# Nanobody mutations at a helix and sheet surface of RuvC

A helix lying against a β-sheet poses a mixed chemical problem: a binder must cover nonpolar side chains while satisfying the polar groups among them. Here that surface belongs to the crossover junction endodeoxyribonuclease RuvC from an Acidobacteriota bacterium, and the binder is a nanobody. All structures and binding effects described here are computed, not measured.

Target sequence: MLILGIDPGSAATGYGLVESRSGLLRALTHGAITPPSRLLFLDRLPYIAAAIEALLQSVAPDGAAIEDIFHSRNSRVALRLGCVRGAALLPILRAGVPVFEYPPRLVKKAVTGSGAAEKEQVRRMVRLLLGLGDVPLALDASDALAVAVCHAHALPDRRVRENALRA

Starting nanobody: QVQLVESGGGLVQPGGSLRLSCVDSRSISDTYIMNWYRQAPGKERELVAALFGIGGTNYADSVKGRFTISRDNAKNTVYLQMRDLKPEDTAVYYCNLIDIRDPSDSPWGQGTQVTVSS

Numbering runs sequentially along each chain and follows no antibody scheme. Mutations are always in the binder, and each variant is compared with the baseline, the best design up to that point.

## 1. P103→Y

Binder P103, in CDR3, rests against A54 of the target helix. With tyrosine here, the variant is predicted to bind far worse, and no reliable pose emerges. The large ring probably lacks room against the helix, and the loop also loses proline's backbone constraint.

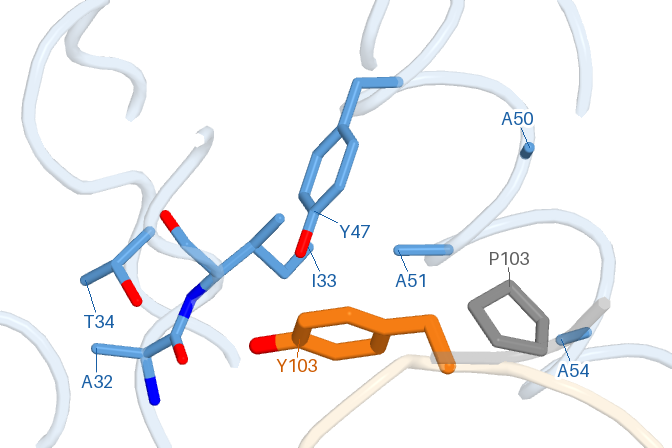
P103→Y overlaid on the baseline pose near target Y47, A50, A51 and A54, with the old side chain gray, the new one orange and target residues blue. Each close-up shows one of several predicted models, with close polar atoms joined by dashes; the description keeps to bonds found in a majority of the models.

## 2. N58→I and I98→S

Binder N58 (CDR2) hydrogen-bonds to the backbone of target S58, while binder I98 (CDR3) grazes target A54, Q57 and S58. Computed binding goes down, and the placement becomes uncertain. Isoleucine cannot supply the side-chain hydrogen bond and serine offers less nonpolar surface, so either could be responsible.

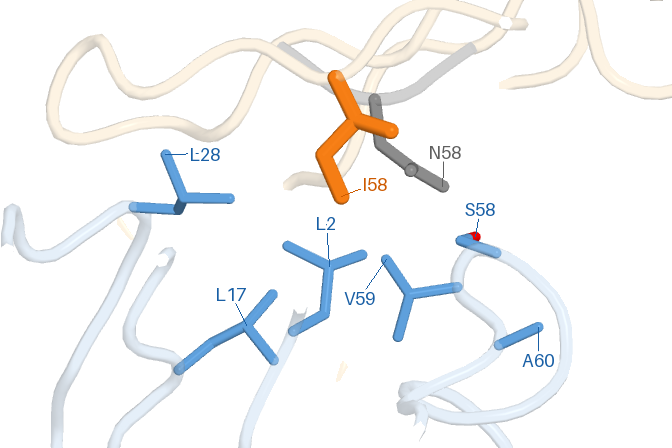
N58→I with target L2, L17, L28, S58, V59 and A60.

## 3. F52→D and I54→M

In CDR2, binder F52 covers target strand residues L17, L28 and T29, and binder I54 lies against target A27, L28 and T29. The variant underperforms badly in silico and has no dependable pose. Burying a charge against leucines is a plausible cause, though methionine's share is unknown.

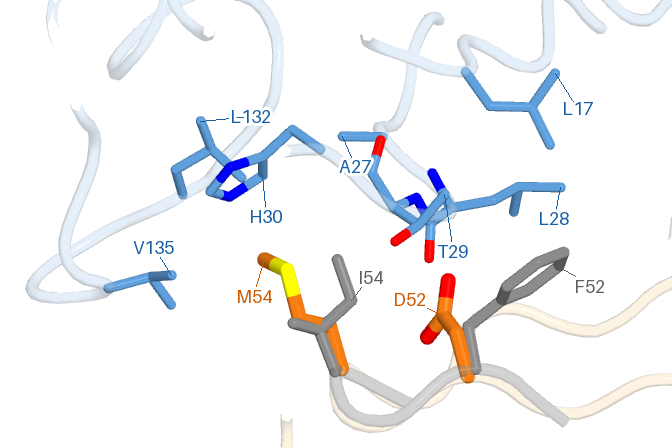
F52→D and I54→M superposed on the baseline pose, with target L17, A27, L28, T29 and H30.

## 4. F52→N and R101→K

Binder F52 again gives up its place on target L17, L28 and T29. Binder R101 (CDR3) uses its backbone to hydrogen-bond to target Y47. The predicted effect is strongly negative, with no settled pose. Lysine keeps the charge and the backbone groups, so suspicion falls mainly on the small, polar asparagine.

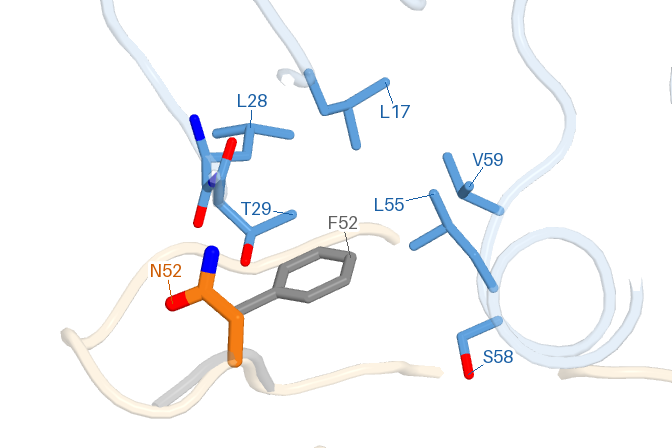
F52→N laid onto the baseline pose beside target L17, L28 and T29.

## 5. I54→Q and S106→Q

Binder I54 makes nonpolar contact with target A27, L28 and T29, whereas binder S106 has no steady partner. This pair outperforms the baseline in silico, and both mutations are carried forward.

Binder Q54 hydrogen-bonds to target T29 and the backbone of H30, and also rests against H30. Binder Q106 only skims target A54 and Q57. Elsewhere, binder I98 settles against target A54, and binder P103 against target A51. An amide plausibly suits these polar strand groups, but this variant cannot divide the credit.

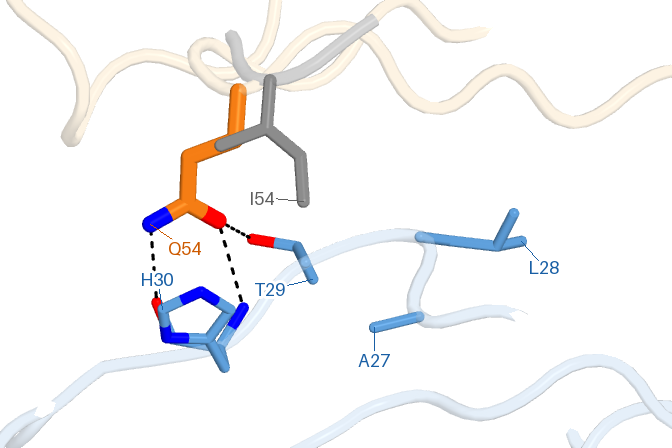
I54→Q with target A27, L28, T29 and H30.

## 6. I100→V

In the new baseline, binder I100 (CDR3) leans on target Y15. Valine leaves computed binding about level and is not kept. It touches target Y15, A51 and L55, and binder P103 reaches target Y47. However, binder I33 loses target L55, and binder Q54 loses its bond to the target H30 backbone. The gains and losses may cancel.

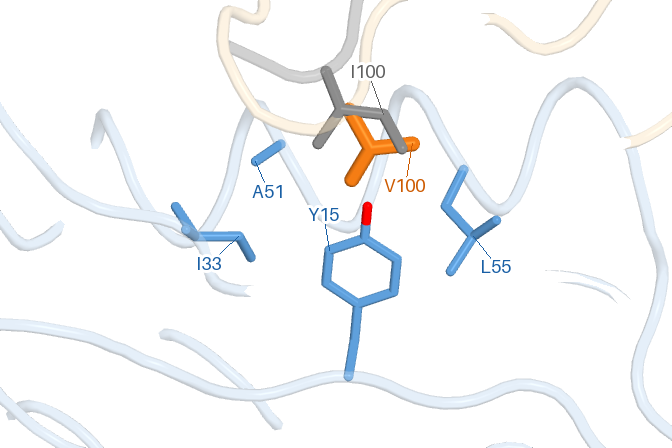
I100→V among target Y15, I33, A51 and L55.

## 7. I33→H

Binder I33, in CDR1, sits against target helix residues L55 and S58. The predicted effect of histidine is negligible, so isoleucine stays. The ring only brushes target T29, L55 and S58, but binder N35 and F52 gain packing against target S58, which may compensate.

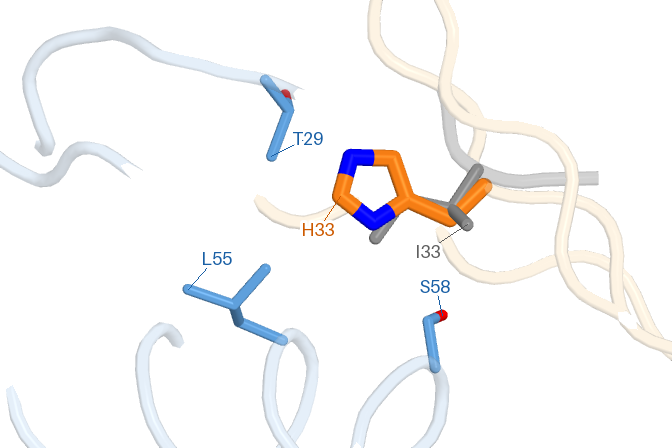
I33→H near target T29, L55 and S58.

## 8. F52→S and I100→L

Binder F52 spans target L17, L28 and T29, and binder I100 meets target Y15. By the model, this variant is much less likely to bind, and its pose is unresolved. Serine would leave the leucine patch largely uncovered, although the altered branching at binder position 100 may also contribute.

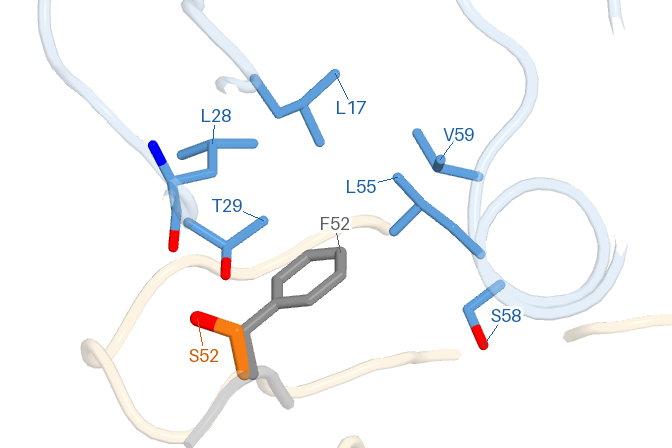
F52→S placed on the baseline pose, with target L17, L28, T29, L55, S58 and V59.

## 9. N35→H

Binder N35 (CDR1) forms a hydrogen bond with target S58. Histidine lowers computed binding. It retains a hydrogen bond to that serine and adds packing there, but binder I98 loses its hold on target A54. The bulkier ring may disturb the neighbouring fit.

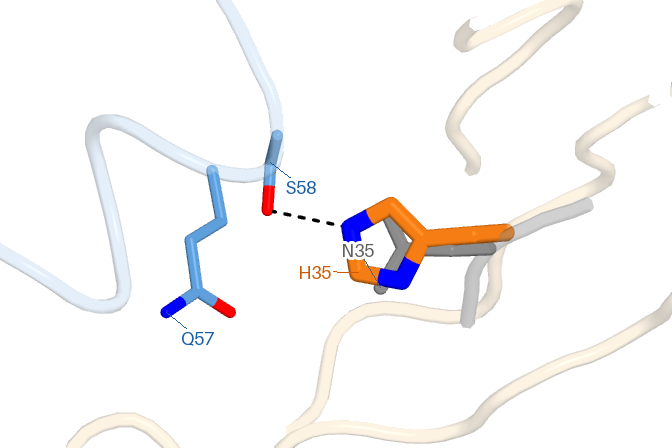
N35→H beside target Q57 and S58.

## 10. N35→T

The same binder asparagine, bonded to target S58, now becomes threonine. The variant is predicted to bind worse. Threonine touches the serine without hydrogen-bonding to it. Together with the histidine result, this suggests that the position needs both the bond and a side chain of asparagine's dimensions.

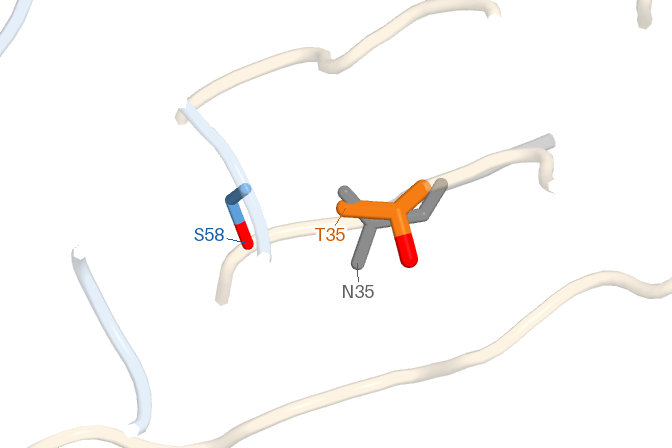
N35→T next to target S58.

## 11. F52→W

Tryptophan alone replaces binder F52 over target L17, L28 and T29. Computed binding drops sharply. The larger ring keeps those partners and reaches target L55, S58 and V59, while binder I100 loses target Y15. It may wedge the binder out of position, so broader contact at one residue need not improve the whole interface.

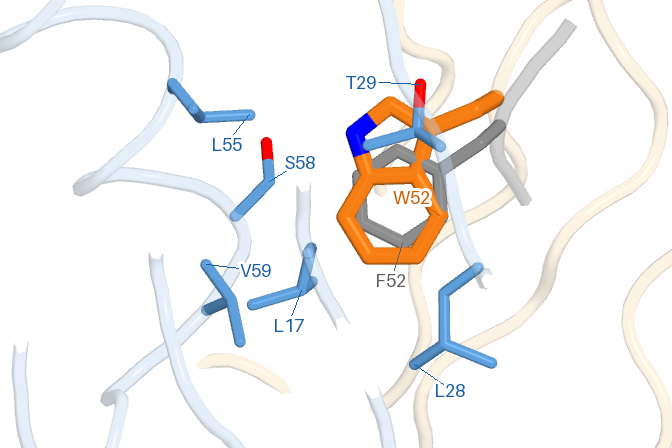
F52→W with target L17, L28, T29, L55, S58 and V59.

## 12. D102→N and Q106→A

Binder D102 (CDR3) has no persistent target contact, and binder Q106 only skims target A54 and Q57. The variant performs much like the baseline in silico and is not adopted. Neither new residue engages the target. Because Q106 appears dispensable, binder Q54 is the likelier source of the gain in variant 5.

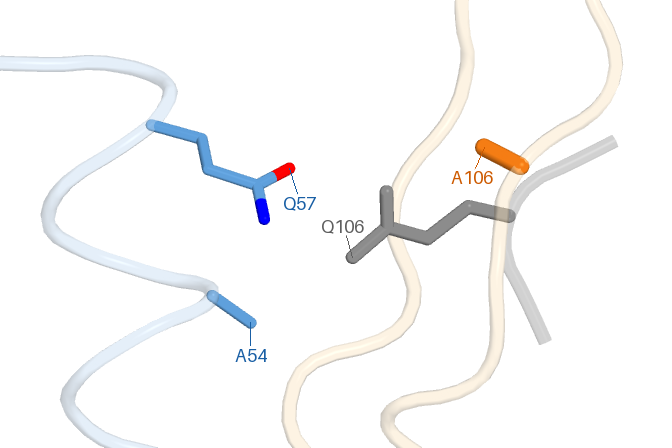
Q106→A near target A54 and Q57.

## 13. F52→P

Proline takes the place of binder F52, the ring covering target L17, L28 and T29. The model rates binding as far less likely and finds no convincing pose. Though nonpolar, proline probably cannot span the patch and may distort CDR2. Every replacement here is consistent with a need for phenylalanine's particular size and shape.

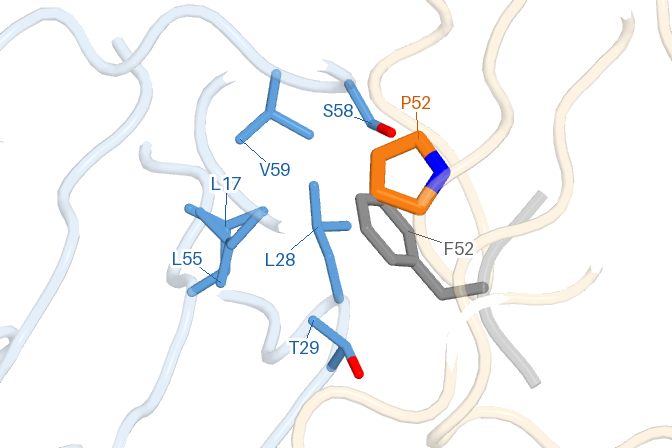
F52→P facing target L17, L28, T29, L55, S58 and V59.

## 14. I33→E and D102→V

Binder I33 contacts target L55 and S58, while binder D102 has no steady partner. The pair has a large negative predicted effect and yields no trustworthy pose. A carboxylate beside target L55 may be costly to bury in a way that the largely neutral histidine is not. Valine could also alter the shape of CDR3.

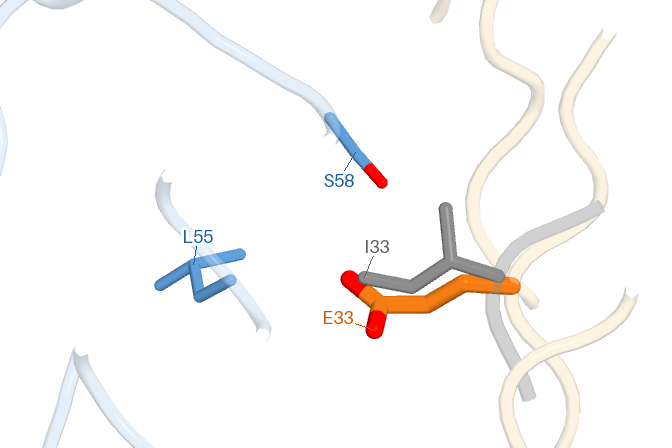
I33→E overlaid on the baseline pose near target L55 and S58.

## 15. P103→D

Binder P103 now nestles against target A50 and A51. Aspartate is predicted to bind much worse, and the model cannot place it reliably. Alanines offer nothing to offset a charge. Since tyrosine also fares poorly, this spot seems to favor a compact, nonpolar residue, perhaps one that also stiffens the loop.

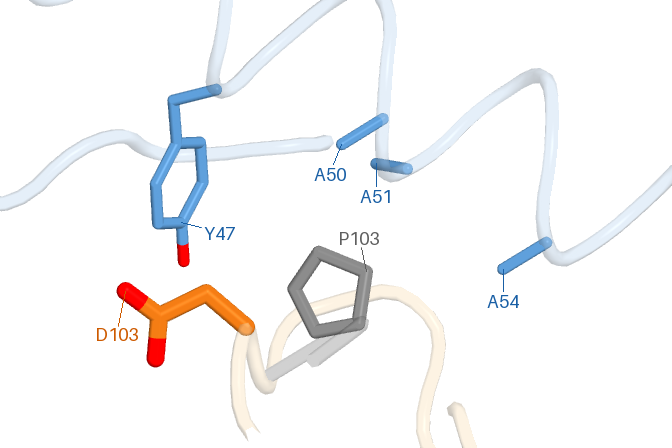
P103→D superposed on the baseline pose, with target Y47, A50, A51 and A54.

## 16. I33→V and G56→A

Binder I33 touches target L55 and S58, and binder G56 (CDR2) lies at the margin of target L28. The variant underperforms in silico. Valine keeps target S58 but no longer reaches L55, while alanine presses against target L28. The shorter reach or the loss of glycine's backbone freedom could explain the decline.

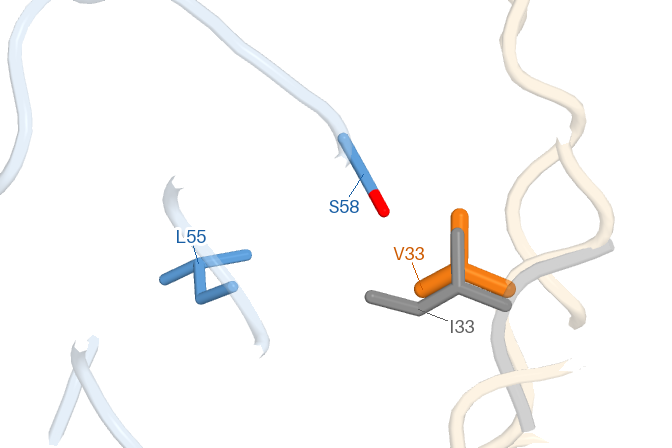
I33→V with target L55 and S58.

## 17. G56→D and D102→N

Binder G56 makes only glancing contact with target L28, and binder D102 stays clear of the target. Computed binding falls steeply.

Binder D56 forms a salt bridge with target R26 and lies against L28, while binder N102 grazes target Y47. Binder Y37 and P103 gain contact with target Q57 and Y47, respectively. However, binder Q54 loses its hydrogen bonds to target T29 and H30, and binder I33 loses target L55. Since D102→N is tolerated in variant 12, the likelier cause is aspartate shifting CDR2, at a cost the salt bridge does not repay.

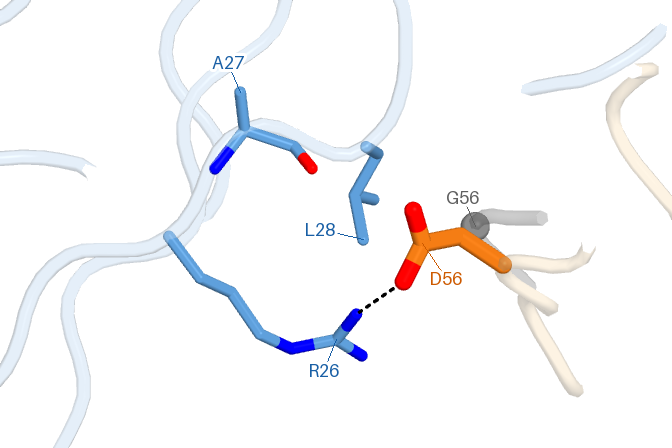
G56→D beside target R26, A27 and L28.

## 18. R101→Q

Binder R101 engages target Y47 through a backbone hydrogen bond. With glutamine, the design is predicted to bind better and becomes the baseline. Binder Q101 preserves that bond and adds hydrogen bonds to the backbone of target A32 and T34. A shorter, neutral amide, able both to donate and to accept, appears to match these backbone groups better than arginine does.

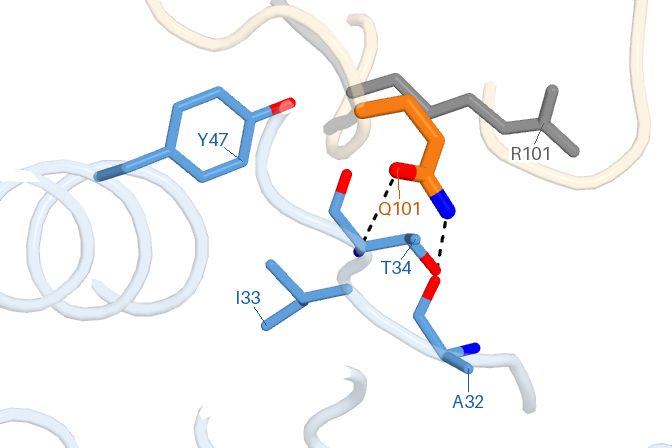
R101→Q with target A32, I33, T34 and Y47.

## The final design

The best design is variant 18, carrying I54→Q, R101→Q and S106→Q. It far outperforms the starting nanobody in silico, although the modelled interface is only moderately certain.

Final sequence: QVQLVESGGGLVQPGGSLRLSCVDSRSISDTYIMNWYRQAPGKERELVAALFGQGGTNYADSVKGRFTISRDNAKNTVYLQMRDLKPEDTAVYYCNLIDIQDPSDQPWGQGTQVTVSS

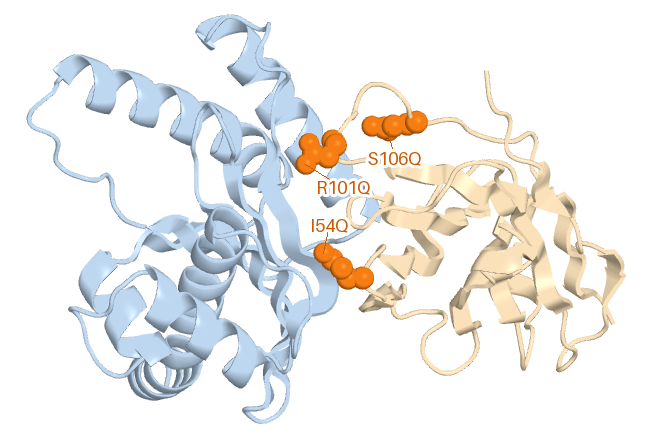
The final complex, with the target pale blue, the binder pale orange and side chains that differ from the start as orange spheres.

## What this target asks of a binder

The predictions favor a closely fitted nonpolar core. Binder F52 covers target L17, L28 and T29, and binder P103 sits against target A50 and A51; no tested replacement matches either. Binder I33 and I100 meet target L55 and its surroundings, with some latitude for histidine at 33 and valine at 100.

Around this core, the predictions favor neutral amides. Binder Q54 bonds to target T29 and the H30 backbone, and binder Q101 to the backbone of target A32 and T34. Binder N35 and N58 hold target S58, supported by framework L47, while framework Y37 bonds to the backbone of target Q57. Binder positions 102 and 106 add little direct contact.

The model disfavors extra bulk at binder positions 35, 52 and 103, small substitutes for F52, and acidic residues facing the target's leucines and alanines. Binder G56 is probably best left as glycine. A new contact appears worthwhile only when the existing fit survives it.